# Nanobody design against an ArsR family regulator

The target was an ArsR family transcriptional regulator from an unclassified Geomicrobium.

Target sequence: MNPTAVFKALADDTRRQMIEMLRERNHSAGEFAAVFNMSKPSITNHLNILHGANLVYREKKGQYVIYSLNMTLLQEAMLWLQKMSKGDEQ

Starting nanobody, numbered sequentially rather than by an antibody scheme: QVQLVESGGGLVQAGGSLRLSCAASGRTISRYSMGWFRQAPGKEREFVAAIRGPDGSTYYADSVKGRFTISRDNAKNTVYLQMNSLKPEDTAVYYCAASYLPRDPYDESDYRYWGQGTQVTVSS

In silico complex, binder last:
């Protein structure tokens, strides 16, 4: 896990809401564009930031590219924050 | 993450009107699709109405078209169900539900967040 990339990617409210949407189910870029009333290029830029931080996967399913959440990475980030806040040793 | 609380239920005579409210907290509802469902005693929960988050498109069950109106006030973070020309068969517990983008706005399984329900009783 790269903490700098992860926290930079999560510092934006739109990207945090995109993560919330992915917790509900996987989505295409078009579905994100519809929900946020944004152009596909704007949505793709956000998705590229999330993908660059390894927070999402992308997979071609038929004619669509489908994004899914990397829950393992989110859990690693949570554990990293827990260790920092508690001072516990492993 | 969003919490939903219904209000405005009660007892009303047939032919009367009632407005239900669904107050949301934790997230603004402007991007959520919101739905109303109802469950009469001994029956399965059924779709009533929905409003799609970004474009405001509305959906109604055939049994309520022309009588019920779903609307949204983003400033108050609240969804309403205006119920006119009420009938005894409208008696039920009414539930508010939310999801970002349900695959089928009529299908309760596509909604992630639910309120506790508010009772509506229509007397003849």
């Amino acid at each position: 896990m790269n903490p700098t990339a992860v926290f930079k990617a999560l510092a934006d409210d739109t990207r945090r809401q995109m993560i919330e949407m992915l917790r509900e189910r996987n989505h295409s870029a078009g579905e994100f564009a519809a929900v946020f009333n944004m152009s596909k290029p704007s949505i793709t830029n956000h998705l590229n930031i999330l993908h660059g931080a390894n927070l999402v996967y992308r997979e071609k399913k038929g004619q669509y590219v489908i994004y899914s959440l990397n829950m393992t990475l989110l859990q690693e980030a949570m554990l990293w924050l827990q260790k920092m806040s508690k001072g516990d040793e492993q | 993450q969003v919490q939903l609380v219904e209000s405005g239920g009660g007892l009303v005579q047939a032919g009367g009107s009632l407005r239900l409210s669904c107050a949301a907290s934790g997230r603004t509802i402007s991007r959520y699709s919101m739905g109303w469902f109802r469950q009469a005693p001994g029956k399965e929960r059924e779709f009533v109405a929905a409003i799609r988050g970004p474009d405001g498109s509305t959906y109604y069950a055939d049994s309520v078209k022309g009588r019920f109106t779903i609307s949204r006030d983003n400033a108050k973070n609240t969804v309403y169900l205006q119920m006119n020309s009420l009938k005894p068969e409208d008696t039920a517990v009414y539930y508010c539900a939310a999801s970002y983008l349900p695959r089928d706005p009529y299908d309760e399984s596509d909604y992630r967040y639910w309120g506790q329900g508010t009772q509506v009783t229509v007397s003849s």

All structures and binding outcomes here are computed predictions, with no experimental measurements behind them.

## Round 1: S99R

The CDR3 mutation S99R was predicted to be deleterious, and the starting design remained the current lead. The binder's Ser99 had hydrogen-bonded to Glu24 on a target helix. Arginine could in principle pair with that acid, but the variant could not be placed reliably on the target, perhaps because this spot lacked room for a long side chain.

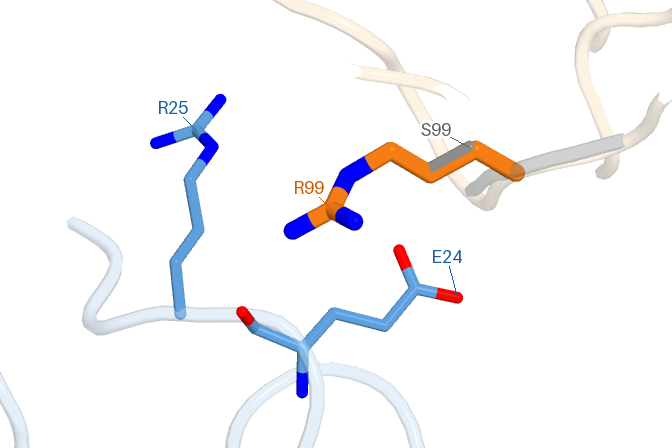
S99R overlaid on the earlier pose, with the old side chain gray, the new one orange, and target Glu24 and Arg25 blue. Throughout, dashed lines are the polar contacts of just the one model drawn; the discussion ignores those that don't recur across predictions.

## Round 2: Y100W

Y100W, also in CDR3, was predicted to be neutral and was not kept. Tyr100 had rested against target Glu20, Met21 and Glu24, with a hydrogen bond to Glu20 and a backbone hydrogen bond to Glu24. Tryptophan gave up the bond to Glu20 but extended the packing to target Gln17 and Val35, plausibly an even trade.

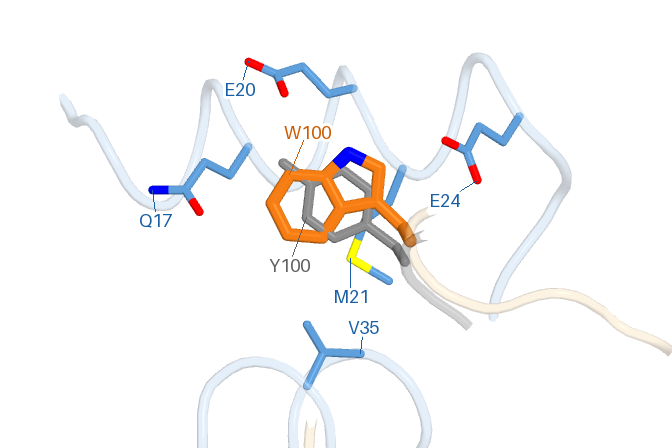
Y100W among target Gln17, Glu20, Met21, Glu24 and Val35.

## Round 3: P54I+R112Q

P54I+R112Q scored below the current lead and was dropped. In CDR2, Pro54 had touched target Ala34 and Val35. In CDR3, Arg112 had lain against target Glu24 and hydrogen-bonded to the backbone of target Arg23. No dependable complex emerged, and the cost could not be assigned to either mutation.

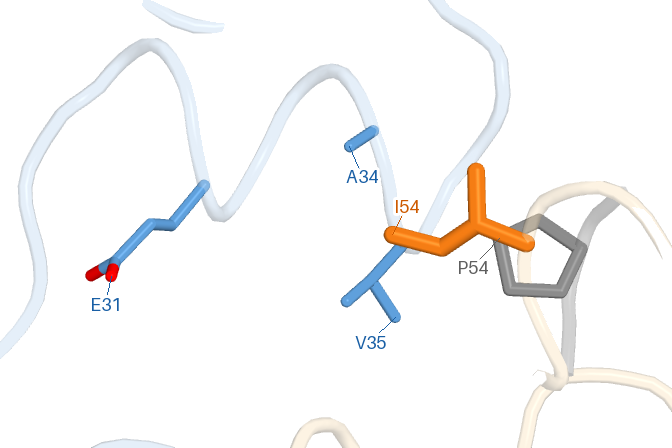
P54I superimposed on the earlier pose, near target Glu31, Ala34 and Val35.

## Round 4: L101R

L101R was predicted to diminish binding, so leucine stayed. This CDR3 residue had nestled against target Glu31 and Val35 while its backbone hydrogen-bonded to target Arg25. The variant's placement was uncertain, but a charged group was probably a poor substitute for a hydrophobic one beside the valine.

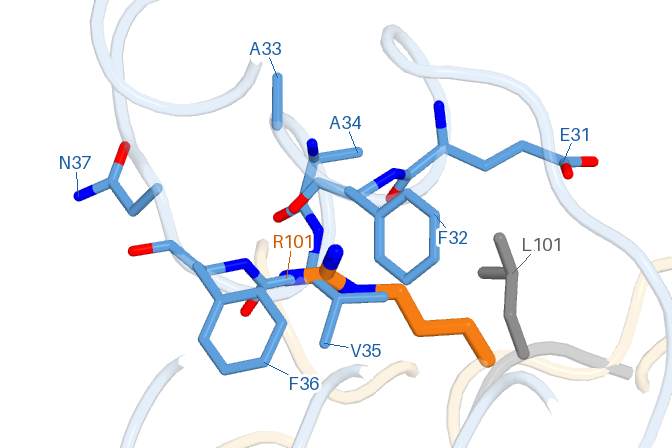
L101R laid onto the earlier pose, alongside target residues Glu31 through Asn37.

## Round 5: R112F

R112F was predicted to boost binding, and the variant became the current lead. Phenylalanine kept the packing against target Glu24. It gave up the hydrogen bond to the backbone of target Arg23, but also removed a positive charge from beside that arginine, and relief of this repulsion may have outweighed the lost bond. Elsewhere, the binder's Arg31 gained contact with target Val35.

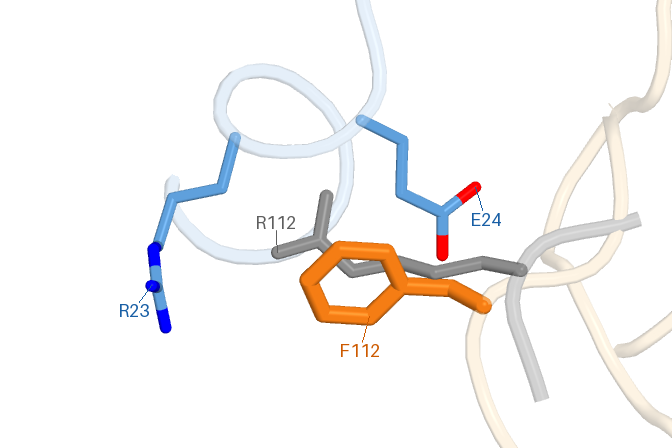
R112F beside target Arg23 and Glu24.

## Round 6: Y100L

With Y100L, the nanobody was predicted to bind far more weakly, and the mutation was discarded. In the current lead, Tyr100 had hydrogen-bonded to target Gln17 and Glu20 while covering Glu20, Met21 and Glu24. The variant had no convincing binding mode, possibly because leucine offered neither a broad ring nor a polar group to this helical surface.

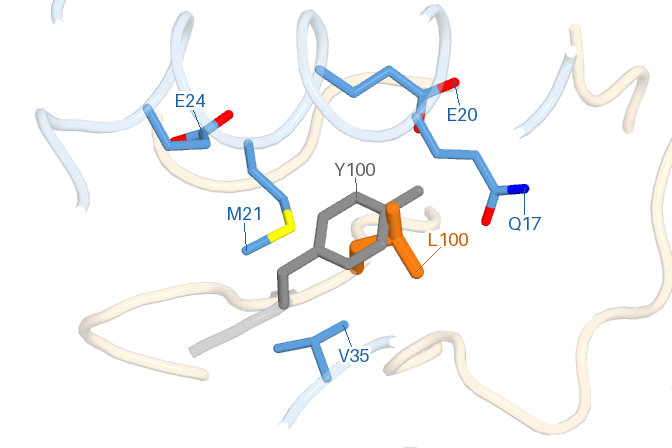
Y100L with target Gln17, Glu20, Met21, Glu24 and Val35.

## Round 7: R31W+R103D

R31W+R103D scored far below the current lead and was set aside. Arg31 in CDR1 had leaned on target Val35 and Phe36, and Arg103 in CDR3 had lain against target Arg25 despite their like charges. Aspartate might have seemed a natural partner for Arg25, yet the pair yielded no reliable complex. The contacts did not reveal which mutation was responsible.

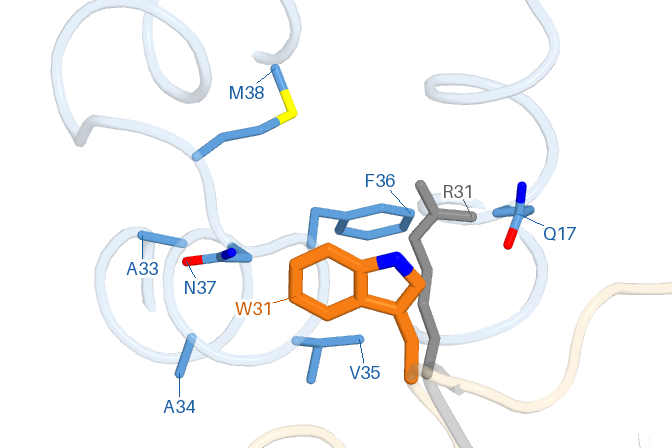
R31W overlaid on the earlier pose, near target residues including Val35 and Phe36.

## Round 8: Y113R

Y113R, at the end of CDR3, was predicted to be beneficial and was carried forward with R112F. Tyr113 had only grazed target Glu20 and Glu24, and arginine made no lasting contact with the target. Direct contacts therefore did not explain the gain, although longer-range attraction to those glutamates was one possibility.

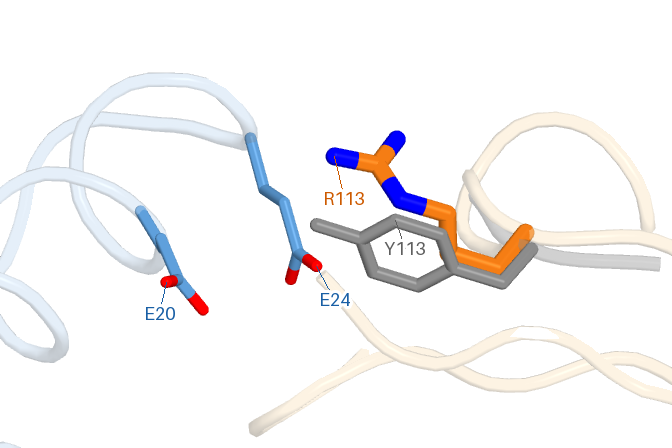
Y113R with target Glu20 and Glu24.

## Round 9: Y100W+R103A

Y100W+R103A was predicted to be strongly deleterious, leaving the current lead unchanged. The variant could not be positioned with confidence. Alanine removed the long side chain that had lain along target Arg25. Because Y100W had been neutral in an earlier background, suspicion fell on R103A, though that mutation was not tested alone.

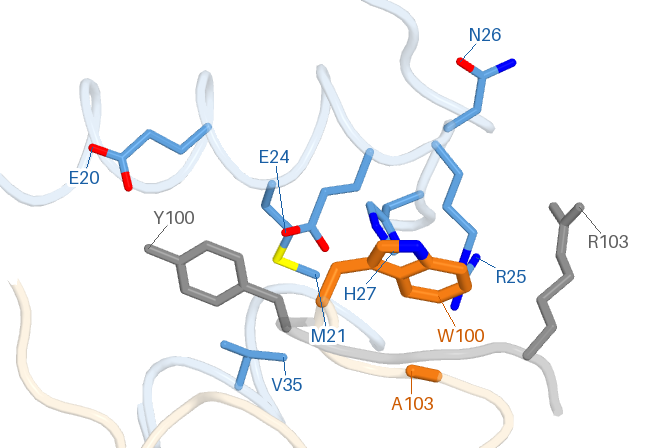
Y100W+R103A laid onto the earlier pose, with target residues including Glu20, Met21, Glu24, Arg25 and Asn26.

## Round 10: Y100W+L101F

With Y100W+L101F, computed binding went up, and both mutations joined the current lead. Trp100 again traded the hydrogen bond to target Glu20 for added contact with Gln17 and Val35. Phe101 sat against target Glu31 and Val35, as leucine had, but without the backbone hydrogen bond to Arg25.

Other contacts shifted too. The binder's Arg103 gained hydrogen bonds to the side chain and backbone of target Asn26 and packing against Glu31, while the binder's Arg27 lost a salt bridge to target Asp13. The adjacent rings may have settled CDR3 into a better fit. L101F was not tested alone, so the credit belonged to the pair.

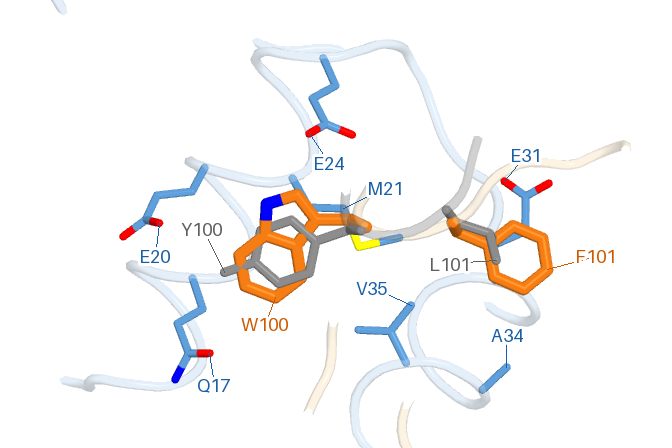
Y100W+L101F facing target residues including Gln17, Met21, Glu24, Glu31 and Val35.

## Round 11: W100L+F112K

W100L+F112K was predicted to diminish binding sharply and was rejected. Trp100 had spanned target Gln17, Glu20, Met21, Glu24 and Val35, and Phe112 had rested on target Glu24 and Arg25. Without the two rings, no trustworthy arrangement was found. Round 6 made leucine a likely contributor, but this round could not separate the effects.

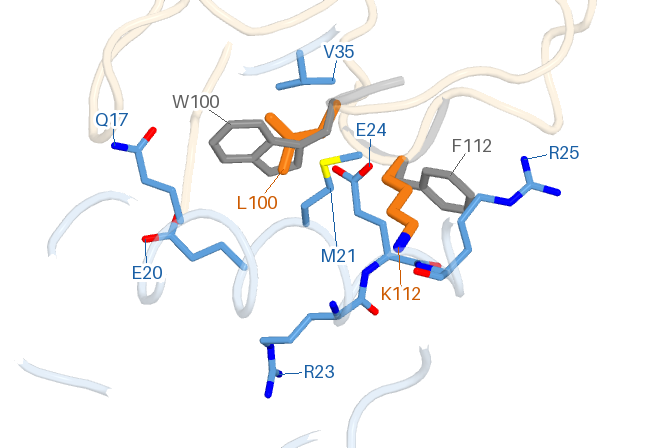
W100L+F112K superimposed on the earlier pose, with target residues including Met21, Glu24, Arg25 and Val35.

## Round 12: M34A

M34A, in the binder's CDR1, scored about level with the current lead and was not adopted. Neither methionine nor alanine engaged the target in a sustained way, which was consistent with the lack of change.

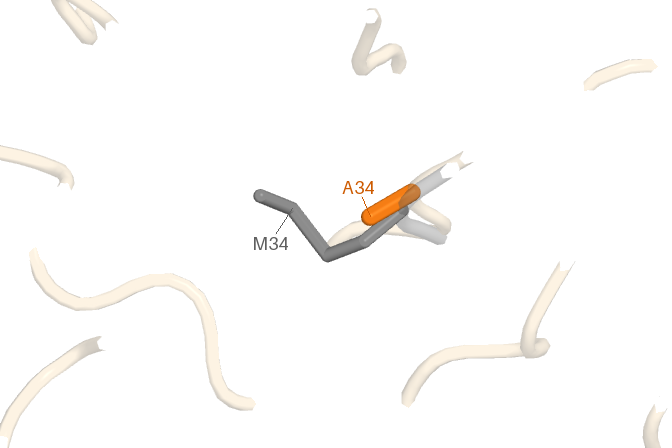
M34A, with no target residue near enough to be drawn.

## Round 13: R27K+E108S

R27K+E108S was predicted to be neutral, so the current lead stood. In CDR1, lysine preserved the salt bridge that Arg27 had made with target Glu20, suggesting that either positive side chain could serve. Position 108 in CDR3 had no persistent target contact before or after.

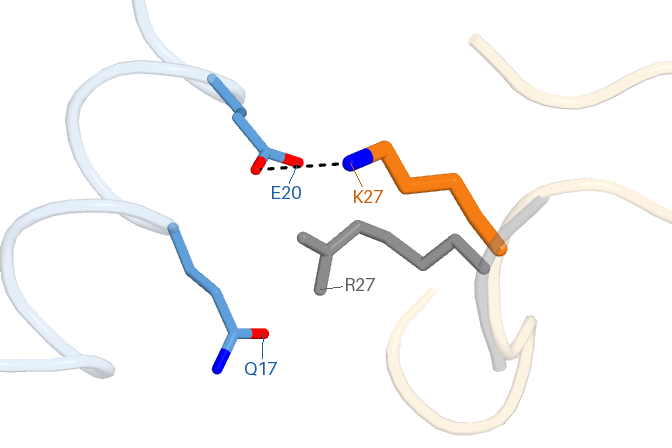
R27K near target Gln17 and Glu20.

## Round 14: R103H

Computed binding went down with R103H, and arginine was retained. Arg103 had formed a salt bridge with target Glu31 and hydrogen bonds with Asn26 in a target loop. Histidine stayed against target Arg25 and hydrogen-bonded to it and to Glu31, but lost the salt bridge and the bonds to Asn26. Arginine's reach and charge appeared to be worth more than avoiding repulsion from Arg25.

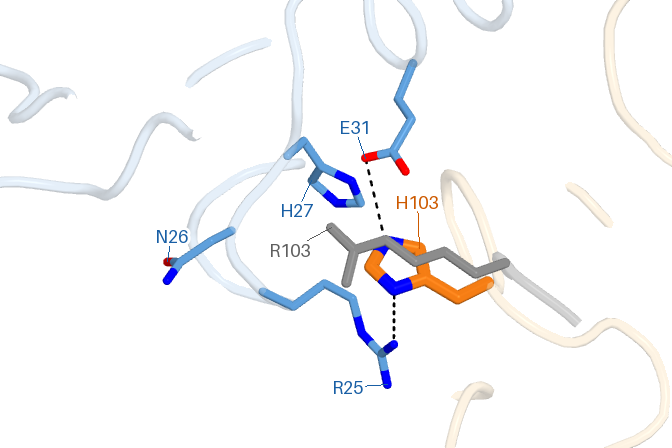
R103H among target Arg25, Asn26, His27 and Glu31.

## Round 15: W100L

W100L alone scored far below the current lead and was dropped. Tryptophan had reached from the target helix bearing Met21 across to Val35, whereas the leucine variant had no well-defined position on the target. Leucine had now fared badly in place of both tyrosine and tryptophan, implying a need for a large aromatic surface. This mutation was also sufficient for a large loss like that in round 11.

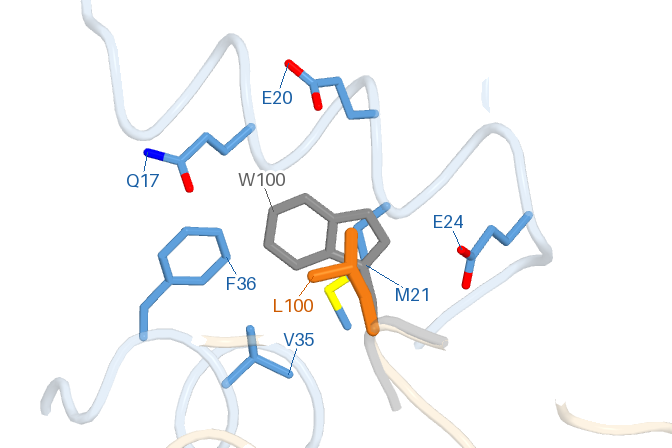
W100L overlaid on the earlier pose, with target Gln17, Glu20, Met21, Glu24, Val35 and Phe36.

## Round 16: F112K

The F112K variant was predicted to bind more weakly and was not kept. Lysine still touched target Glu24 but lost phenylalanine's contact with Arg25. The binder's Phe101 gained a backbone hydrogen bond to target Arg25, while its Arg103 lost the bonds to target Asn26 and the packing against Glu31. As in round 5, a neutral ring seemed to suit this site near the target's arginines better than a positive charge.

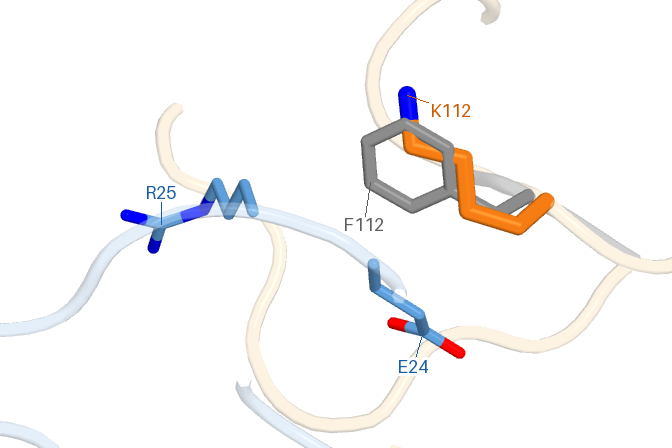
F112K beside target Glu24 and Arg25.

## The final design and what the target wants

The best design, reached in round 10, carried Y100W+L101F+R112F+Y113R. It scored far above the starting nanobody, and its interface was predicted with moderate confidence.

Final sequence: QVQLVESGGGLVQAGGSLRLSCAASGRTISRYSMGWFRQAPGKEREFVAAIRGPDGSTYYADSVKGRFTISRDNAKNTVYLQMNSLKPEDTAVYYCAASWFPRDPYDESDYFRWGQGTQVTVSS

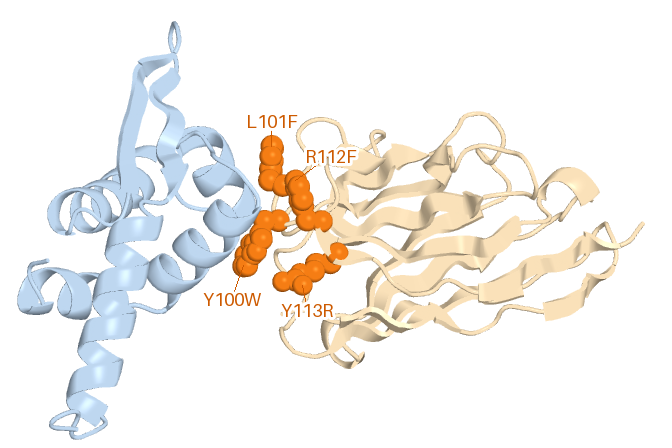
The final complex, with the target pale blue, the binder pale orange, and side chains that differ from the start as orange spheres.

The predictions favored an interface carried by CDR3. At its center was a large aromatic residue at binder position 100, covering target Glu20, Met21 and Glu24. It was flanked by a small hydrogen-bonding serine at 99 and a hydrophobic residue at 101 against target Val35, with Trp100 and Phe101 the best pairing tried. Arginine was preferred at 103, where it reached target Asn26 and Glu31, and phenylalanine at 112. Arginine at 113 also helped, for reasons the contacts left open.

Outside CDR3, a positive side chain at binder position 27 paired with target Glu20. The binder's Arg31 and Pro54 met the target around Val35, though their individual importance was not isolated.

The predictions disfavored leucine at 100 most strongly among single mutations, and also arginine at 99 or 101, histidine at 103, and a positive charge at 112.